Substitutions in an antibody Fv designed against a DUF1476 protein

The target was a DUF1476 domain-containing protein from the Rhizobium/Agrobacterium group: MTIYDEREKMAEQQYVMQIEKAFRVRARRDRLLANWMATLLGRDIERCLEEIIETDFSRGEEGILKKLEHDIGVLGLSDAHDLIREKMHKYLADAVREVEASIGQ

The starting Fv, with its heavy chain (HC) and light chain (LC) each numbered sequentially, was: VH: EVQLVQSGAEVKKPGSSVKVSCKASGGSIKNMAISWVRQAPGQGLEWMGGIIVFYGSANYAQKFQGRVTITADESTSTAYMELSSLRSEDTAVYYCARALYGSPDDLDSWGQGTLVTVSS VL: NFMLTQPHSVSESPGKTVTISCTRSSGSIKNFLFYWYQQRPGSAPTTVIYRGNERPSGVPDRFSGSIDSSSNSASLTISGLKTEDEADYYCQSVDLSLDISVFGGGTKLTVL

Co-folded model of the target and the binder:
Amino acid sequence: MTIYDEREKMAEQQYVMQIEKAFRVRARRDRLLANWMATLLGRDIERCLEEIIETDFSRGEEGILKKLEHDIGVLGLSDAHDLIREKMHKYLADAVREVEASIGQ
Amino acid sequence: EVQLVQSGAEVKKPGSSVKVSCKASGGSIKNMAISWVRQAPGQGLEWMGGIIVFYGSANYAQKFQGRVTITADESTSTAYMELSSLRSEDTAVYYCARALYGSPDDLDSWGQGTLVTVSS
Amino acid sequence: NFMLTQPHSVSESPGKTVTISCTRSSGSIKNFLFYWYQQRPGSAPTTVIYRGNERPSGVPDRFSGSIDSSSNSASLTISGLKTEDEADYYCQSVDLSLDISVFGGGTKLTVL
């Protein structure tokens, strides 16, 4: 096995690890959002999670934002859009830190 | 039906710390937000801080920042509030309450209170 | 930081209606959640209104909450006053963005 072959193997391993990290971060962020909505609205967390995952898969970030705006609408807040974007950003950052901590173990 | 049950009264000296517990009986605190609120004799309610248990991180009123630590243990369904560097002005009844994020169906959202007396 | 201002005391006769105000010092009241608590002497507080206008099970429908954007205040209204309604009442404002809250100073309701 040449030095060139070892570099290619390392690059493939790093690429796979980055994909796995991104998937775990996204899944963790969606669970944090589900917990927030379930706690805030008094709903079942697993049902909230299923709905958020479905929306994330089919419509991505913009879809999640619109779904959560609709769901939180029962509270009558005037700044729901900004609140939800702020929470989505915070929970993504939290998910990154949590996944990175677990990988380092 | 979930009930919040707090630890018993404490007498403390100035400069010490106190740690009050709040156990959710009949359920889990896993999907709860728990607030800590105090009331000095003859005074009103004062919000100290709270924790969203799922996150494990807490938020504090600015007045208490640096002196209060709020934690939760999901395995025992118990939240804790620790207040350090106690002064006589910290003599109060300390309540835990299900607050910030609440279920519309929960009725008894307050613990019974814990009297902490700080005597010089 | 912001403050919640309540009247120190209110009084009214049995069978009548009272309204207790809670005015937020800054920020539009529609950006925050409001809660109301009743406390009798020697007892823990109990929730009578949560999330602005919802009642827990067991709270009579003569208790209601409302928001008035023009005065930037929340209100607790108690109709058909009974002597057992005599208590201290606290409002609480919750900031969902910062996950913090503040209590008002409390209002002593006397039923004469």
């Amino acid at each position: 096995m040449t030095i060139y072959d070892e570099r290619e193997k390392m690059a493939e391993q790093q690429y796979v690890m980055q994909i796995e990290k991104a998937f775990r971060v996204r899944a963790r962020r969606d669970r944090l959002l589900a917990n927030w909505m379930a706690t805030l609205l008094g709903r079942d967390i697993e049902r909230c999670l299923e709905e958020i995952i479905e929306t994330d898969f089919s419509r991505g970030e913009e879809g999640i934002l619109k779904k959560l705006e609709h769901d939180i609408g029962v509270l009558g807040l005037s700044d729901a859009h900004d609140l939800i974007r702020e929470k989505m950003h915070k929970y993504l950052a939290d998910a990154v830190r949590e996944v990175e901590a677990s990988i380092g173990q | 039906e979930v009930q919040l049950v707090q630890s018993g009264a404490e007498v403390k000296k100035p400069g010490s710390s106190v740690k009050v517990s709040c156990k959710a009986s009949g359920g889990s605190i896993k999907n709860m937000a728990i607030s800590w609120v105090r009331q000095a004799p003859g005074q009103g309610l004062e919000w100290m801080g709270g924790i969203i248990v799922f996150y494990g991180s807490a938020n504090y009123a600015q007045k208490f920042q640096g002196r209060v630590t709020i934690t939760a243990d999901e395995s025992t369904s118990t939240a804790y509030m620790e207040l350090s560097s106690l002064r006589s002005e910290d003599t109060a009844v300390y309540y835990c309450a299900r607050a910030l994020y609440g279920s519309p169906d929960d009725l008894d959202s307050w613990g019974q209170g814990t009297l902490v007396t700080v005597s010089s | 930081n912001f403050m919640l201002t309540q009247p120190h005391s209110v009084s009214e006769s049995p069978g009548k209606t009272v309204t207790i105000s809670c005015t937020r010092s800054s920020g539009s009241i529609k950006n925050f959640l409001f809660y109301w608590y009743q406390q009798r002497p020697g007892s823990a507080p109990t929730t009578v209104i949560y999330r602005g206008n919802e009642r827990p099970s067991g709270v009579p429908d003569r208790f209601s909450g409302s928001i008035d954007s023009s005065s930037n205040s929340a209100s607790l209204t108690i109709s058909g006053l009974k002597t057992e309604d005599e208590a201290d009442y606290y409002c609480q404002s919750v900031d969902l963005s910062l996950d913090i809250s503040v209590f008002g100073g409390g209002t002593k309701l006397t039923v004469l």

Every structure and binding effect described here was predicted by computer, not measured.

The first design, HC Gly102→Leu in CDR-H3, scored level with the starting sequence. Glycine had only grazed target Thr39 and Leu40, and leucine found no lasting contact, while HC Phe54 lost its packing on target Leu32. The added bulk brought no evident gain, so the parent sequence, meaning the best design so far, stayed unchanged.

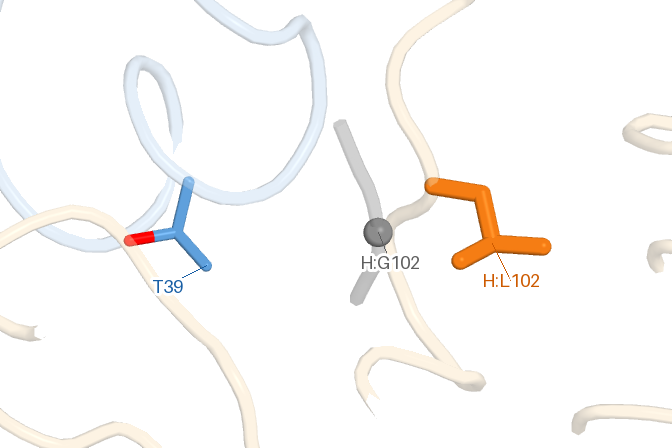
HC Gly102→Leu is shown near target Thr39, with the old side chain gray, the new one orange and the target's residues blue. The close-ups each come from a single predicted structure, whose polar contacts are dashed; the text counts only contacts that most of the models share.

LC Phe32→Tyr, in CDR-L1, scored far below the parent sequence and was dropped. Phenylalanine had just brushed target Leu77, yet with tyrosine the Fv could not be placed reliably on the target. So slight a contact did not explain why an added hydroxyl cost so much.

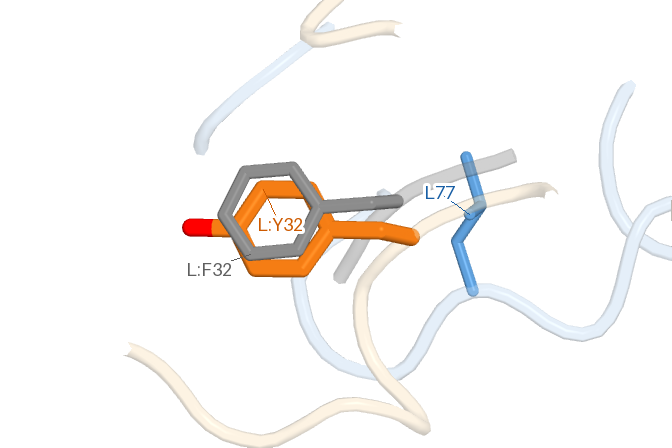
LC Phe32→Tyr is laid onto the parent pose beside target Leu77.

Next door, LC Asn31→Thr also fell far below the parent sequence. Asparagine had hydrogen-bonded to target Ser78 and rested against Asp79 in the same target loop, whereas the variant gave no dependable complex. Threonine is polar too, but it is shorter and branched, and may not have reached the same partners.

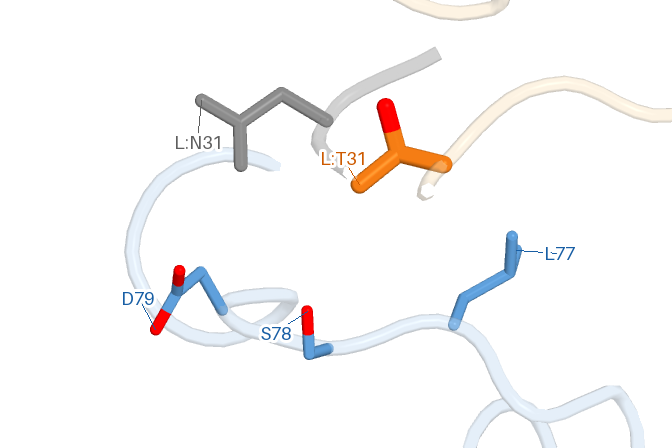
LC Asn31→Thr is shown with target Leu77, Ser78 and Asp79.

Pairing HC Asn31→Tyr/HC Tyr55→Thr, in CDR-H1 and CDR-H2, put the design far below the parent sequence. HC Asn31 had made a backbone hydrogen bond to target Thr39, and HC Tyr55 had packed against target Leu32 and Tyr91, hydrogen-bonding to the latter. The new binding mode was uncertain, and neither substitution could be blamed alone.

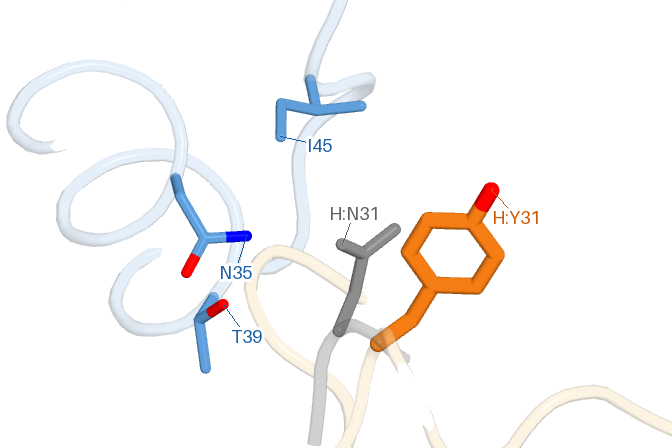
HC Asn31→Tyr is laid onto the parent pose near target Asn35, Thr39 and Ile45.

With LC Ser97→Asp in CDR-L3, the design scored far below the parent sequence. Serine had hydrogen-bonded to target Glu86, and no convincing complex emerged with aspartate. Repulsion between the neighboring carboxylates was a plausible cause.

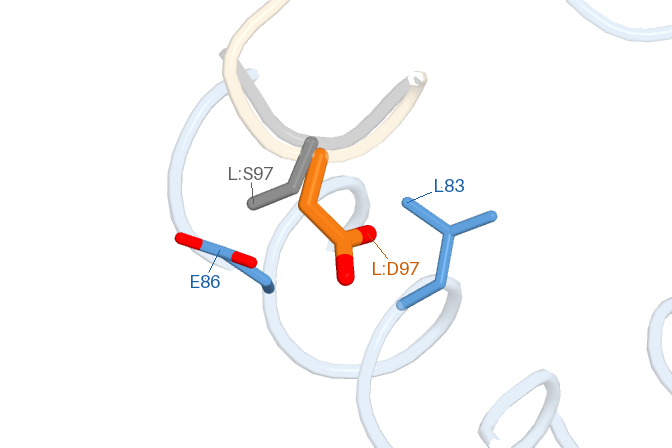
LC Ser97→Asp is overlaid on the parent pose with target Leu83 and Glu86.

HC Asn31→Leu/HC Phe54→Leu landed far below the parent sequence. HC Asn31 had bonded to target Thr39, while the HC Phe54 ring in CDR-H2 had lain across target Arg28, Arg31, Leu32 and Asn35. The variant had no trustworthy placement. Leucine may have covered that surface less well than the ring, but the two substitutions were not tested separately.

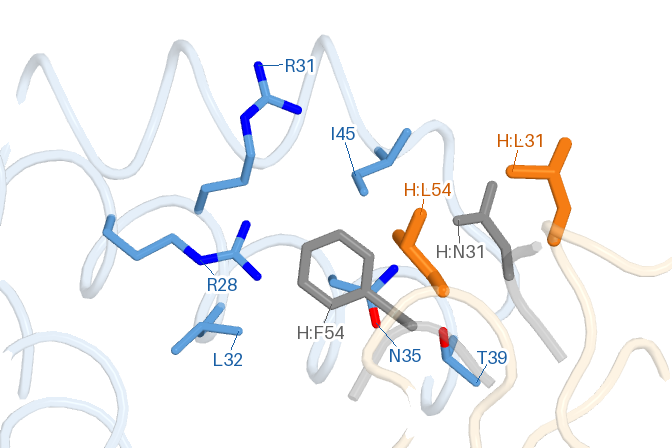
HC Asn31→Leu/HC Phe54→Leu is laid onto the parent pose with target Arg28, Arg31, Leu32, Asn35, Thr39 and Ile45.

HC Tyr55→Asn scored above the parent sequence and was carried forward. Asparagine gave up tyrosine's packing on target Tyr91 but kept the hydrogen bond to it and the contact with target Leu32. It also added a hydrogen bond to target Asn35. A compact amide, able both to donate and to accept hydrogen bonds, apparently suited this partly polar helical surface.

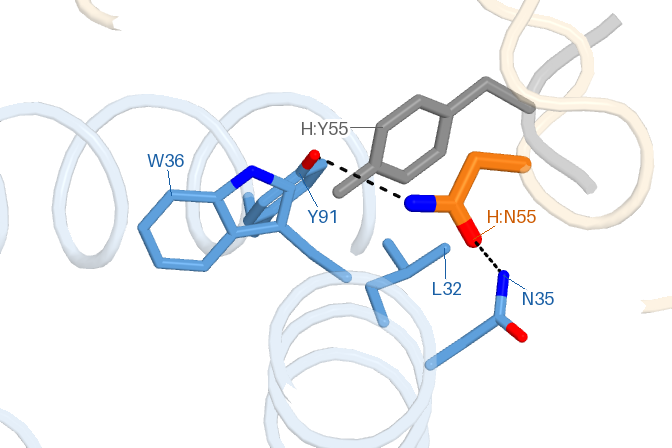
HC Tyr55→Asn is shown with target Leu32, Asn35, Trp36 and Tyr91.

In CDR-L3, LC Leu96→Tyr scored far below the new parent sequence. Leucine had nestled against target Leu40 and Leu83, with its backbone hydrogen-bonded to target Lys87. Tyrosine left the complex poorly defined, perhaps because its larger, hydroxyl-tipped ring did not fit this hydrophobic patch between helices.

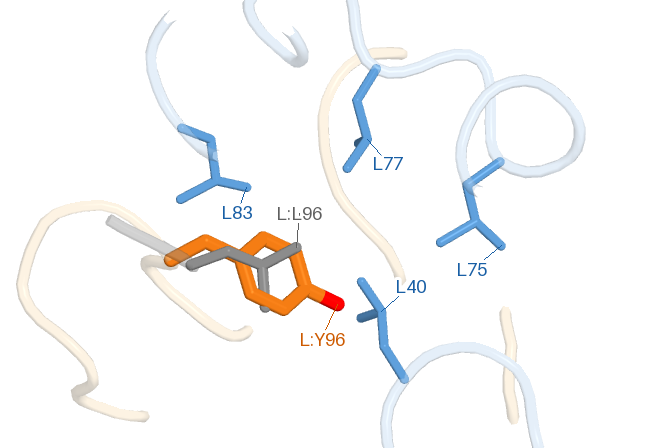
LC Leu96→Tyr appears among target Leu40, Leu75, Leu77 and Leu83.

LC Ser97→His lifted the design above the parent sequence and was kept. Where serine had reached only target Glu86, histidine hydrogen-bonded to target Asp79 and Glu86 and packed against both, as well as target Leu83. LC Asn31 also gained a hydrogen bond to the backbone of target Asp79. The imidazole ring seemed to supply donors and reach in an acidic area that had disfavored aspartate.

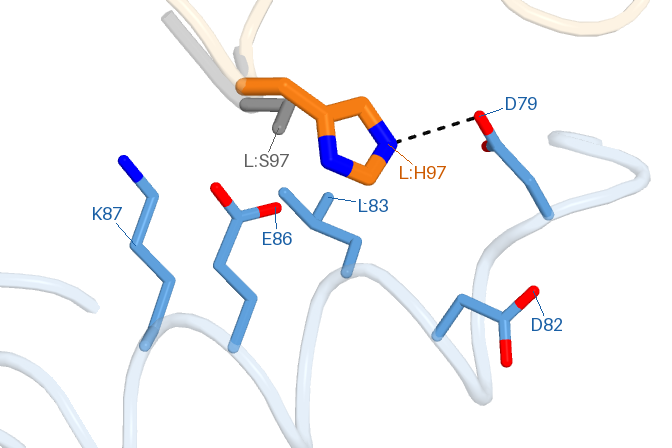
LC Ser97→His is shown with target Asp79, Asp82, Leu83, Glu86 and Lys87.

At the same position, LC His97→Lys scored on a par with the parent sequence, so histidine stayed. Lysine replaced the hydrogen bonds to target Asp79 and Glu86 with salt bridges, and lay against target Asp82, Leu83 and Glu86. Engaging both acids appeared to matter more than carrying a full positive charge.

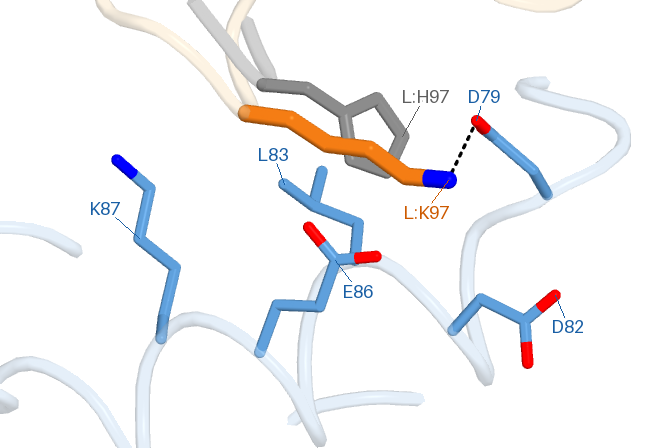
LC His97→Lys is shown with target Asp79, Asp82, Leu83, Glu86 and Lys87.

LC Leu33→Ile, in CDR-L1, roughly matched the parent sequence and was not adopted. Leucine had touched target Leu75 and Leu77, while isoleucine retained only Leu75. Keeping that hydrophobic contact was apparently enough.

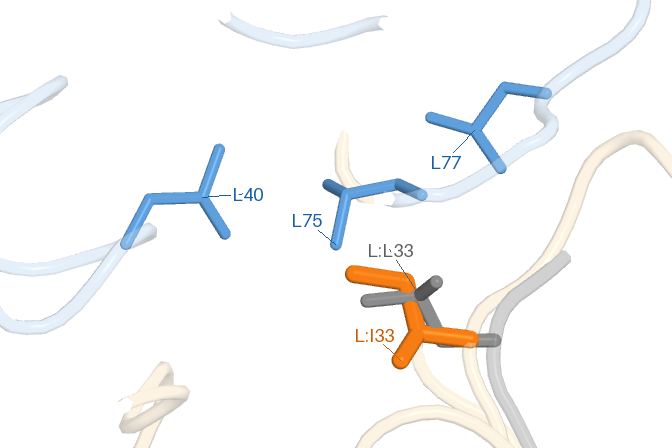
LC Leu33→Ile appears beside target Leu40, Leu75 and Leu77.

The combination HC Asn31→Trp/LC His97→Lys came in far below the parent sequence. The old residues had bonded to target Thr39 and to target Asp79 and Glu86, respectively, but the new ones could not be located with confidence. Because lysine alone had been tolerated, the bulky tryptophan was the likelier cause.

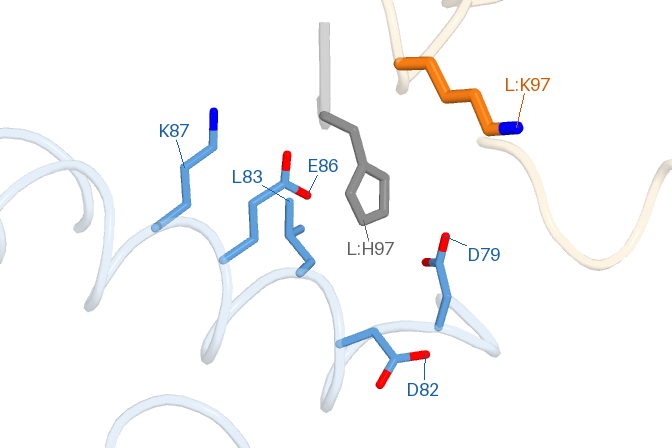
LC His97→Lys is overlaid on the parent pose with target Asp79, Asp82, Leu83, Glu86 and Lys87.

LC Asp99→Trp, in CDR-L3, sent the design far below the parent sequence. Aspartate had formed a salt bridge with target Lys87, and the variant showed no reliable binding mode. Loss of the charge pair, the bulk of the indole, or both could have been responsible.

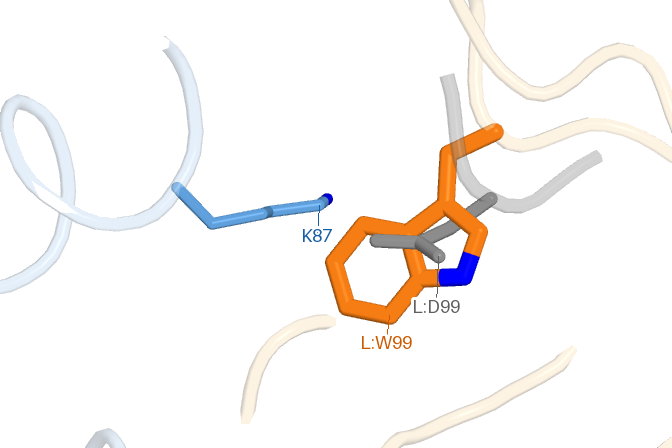
LC Asp99→Trp is laid onto the parent pose next to target Lys87.

Back in CDR-H3, HC Ser103→Ile scored about even with the parent sequence and was set aside. Serine had made no consistent contact, and isoleucine merely skimmed target Leu41, probably burying too little surface to matter.

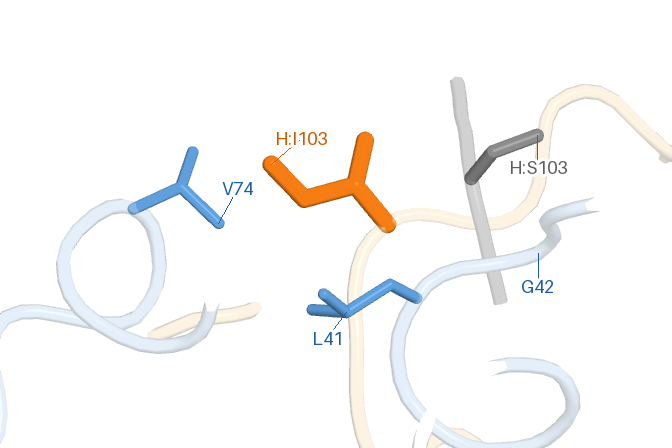
HC Ser103→Ile is shown near target Leu41, Gly42 and Val74.

HC Ile52→Glu/HC Tyr101→Lys, in CDR-H2 and CDR-H3, scored above the parent sequence, and both substitutions were retained. Isoleucine had lacked a stable contact, whereas glutamate hydrogen-bonded to target Tyr91. HC Tyr101 had lightly touched target Leu40, lysine found no steady partner, and LC Asn31 lost its bond to the target Asp79 backbone. A carboxylate is a good acceptor for a tyrosine hydroxyl, which may explain the gain, but neither substitution was tested alone.

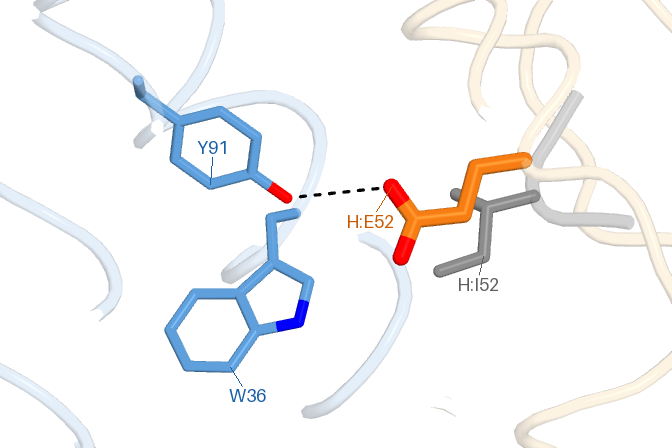
HC Ile52→Glu is shown with target Trp36 and Tyr91.

HC Leu100→Arg, in CDR-H3, scored much like the parent sequence and was not kept. Both side chains only brushed target Thr39 and Leu40, suggesting that this position was too peripheral for the change in charge to count.

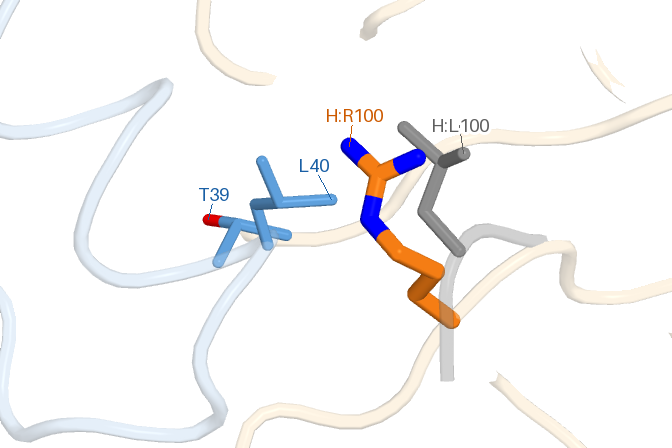
HC Leu100→Arg appears near target Thr39 and Leu40.

The best design overall carried HC Ile52→Glu/HC Tyr55→Asn/HC Tyr101→Lys/LC Ser97→His. It scored far above the start, and its interface was predicted with confidence. Its sequence was: VH: EVQLVQSGAEVKKPGSSVKVSCKASGGSIKNMAISWVRQAPGQGLEWMGGIEVFNGSANYAQKFQGRVTITADESTSTAYMELSSLRSEDTAVYYCARALKGSPDDLDSWGQGTLVTVSS VL: NFMLTQPHSVSESPGKTVTISCTRSSGSIKNFLFYWYQQRPGSAPTTVIYRGNERPSGVPDRFSGSIDSSSNSASLTISGLKTEDEADYYCQSVDLHLDISVFGGGTKLTVL

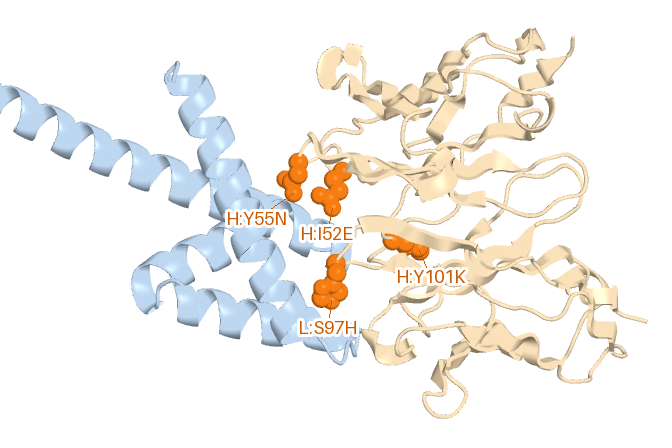
The whole final complex is shown with the target pale blue, the binder pale orange and the side chains that differ from the start as orange spheres.

On the light chain, the predictions favored hydrophobic packing flanked by matched polar partners. LC Leu96 sat against target Leu40 and Leu83, while LC Arg51 and an aliphatic residue at LC position 33 covered target Leu75. LC position 97 did best with histidine or lysine reaching target Asp79 and Glu86, and the acidic LC Asp99 paired with target Lys87. The LC Lys30 backbone and LC Asn31 held the target loop at Ser78 and Asp79.

On the heavy chain, the predictions favored a compact amide at position 55 and, together with HC Lys101, a glutamate at position 52 bonded to target Tyr91. Some contacts had shifted by the final model. HC Asn55 retained only its packing on target Leu32, so its earlier hydrogen bonds remained a tentative explanation. HC Phe54 lay on target Asn35 and Trp36, HC Asn31 met target Ile45, and HC Gly102 and Ser103 engaged target Gly42.

The predictions argued against aspartate at LC position 97, threonine at LC position 31, tyrosine at LC positions 32 or 96, and tryptophan at LC position 99. Larger hydrophobic residues at HC position 31 also fared poorly, though always alongside another substitution, and single substitutions at the lightly engaged CDR-H3 positions brought no predicted gain in binding.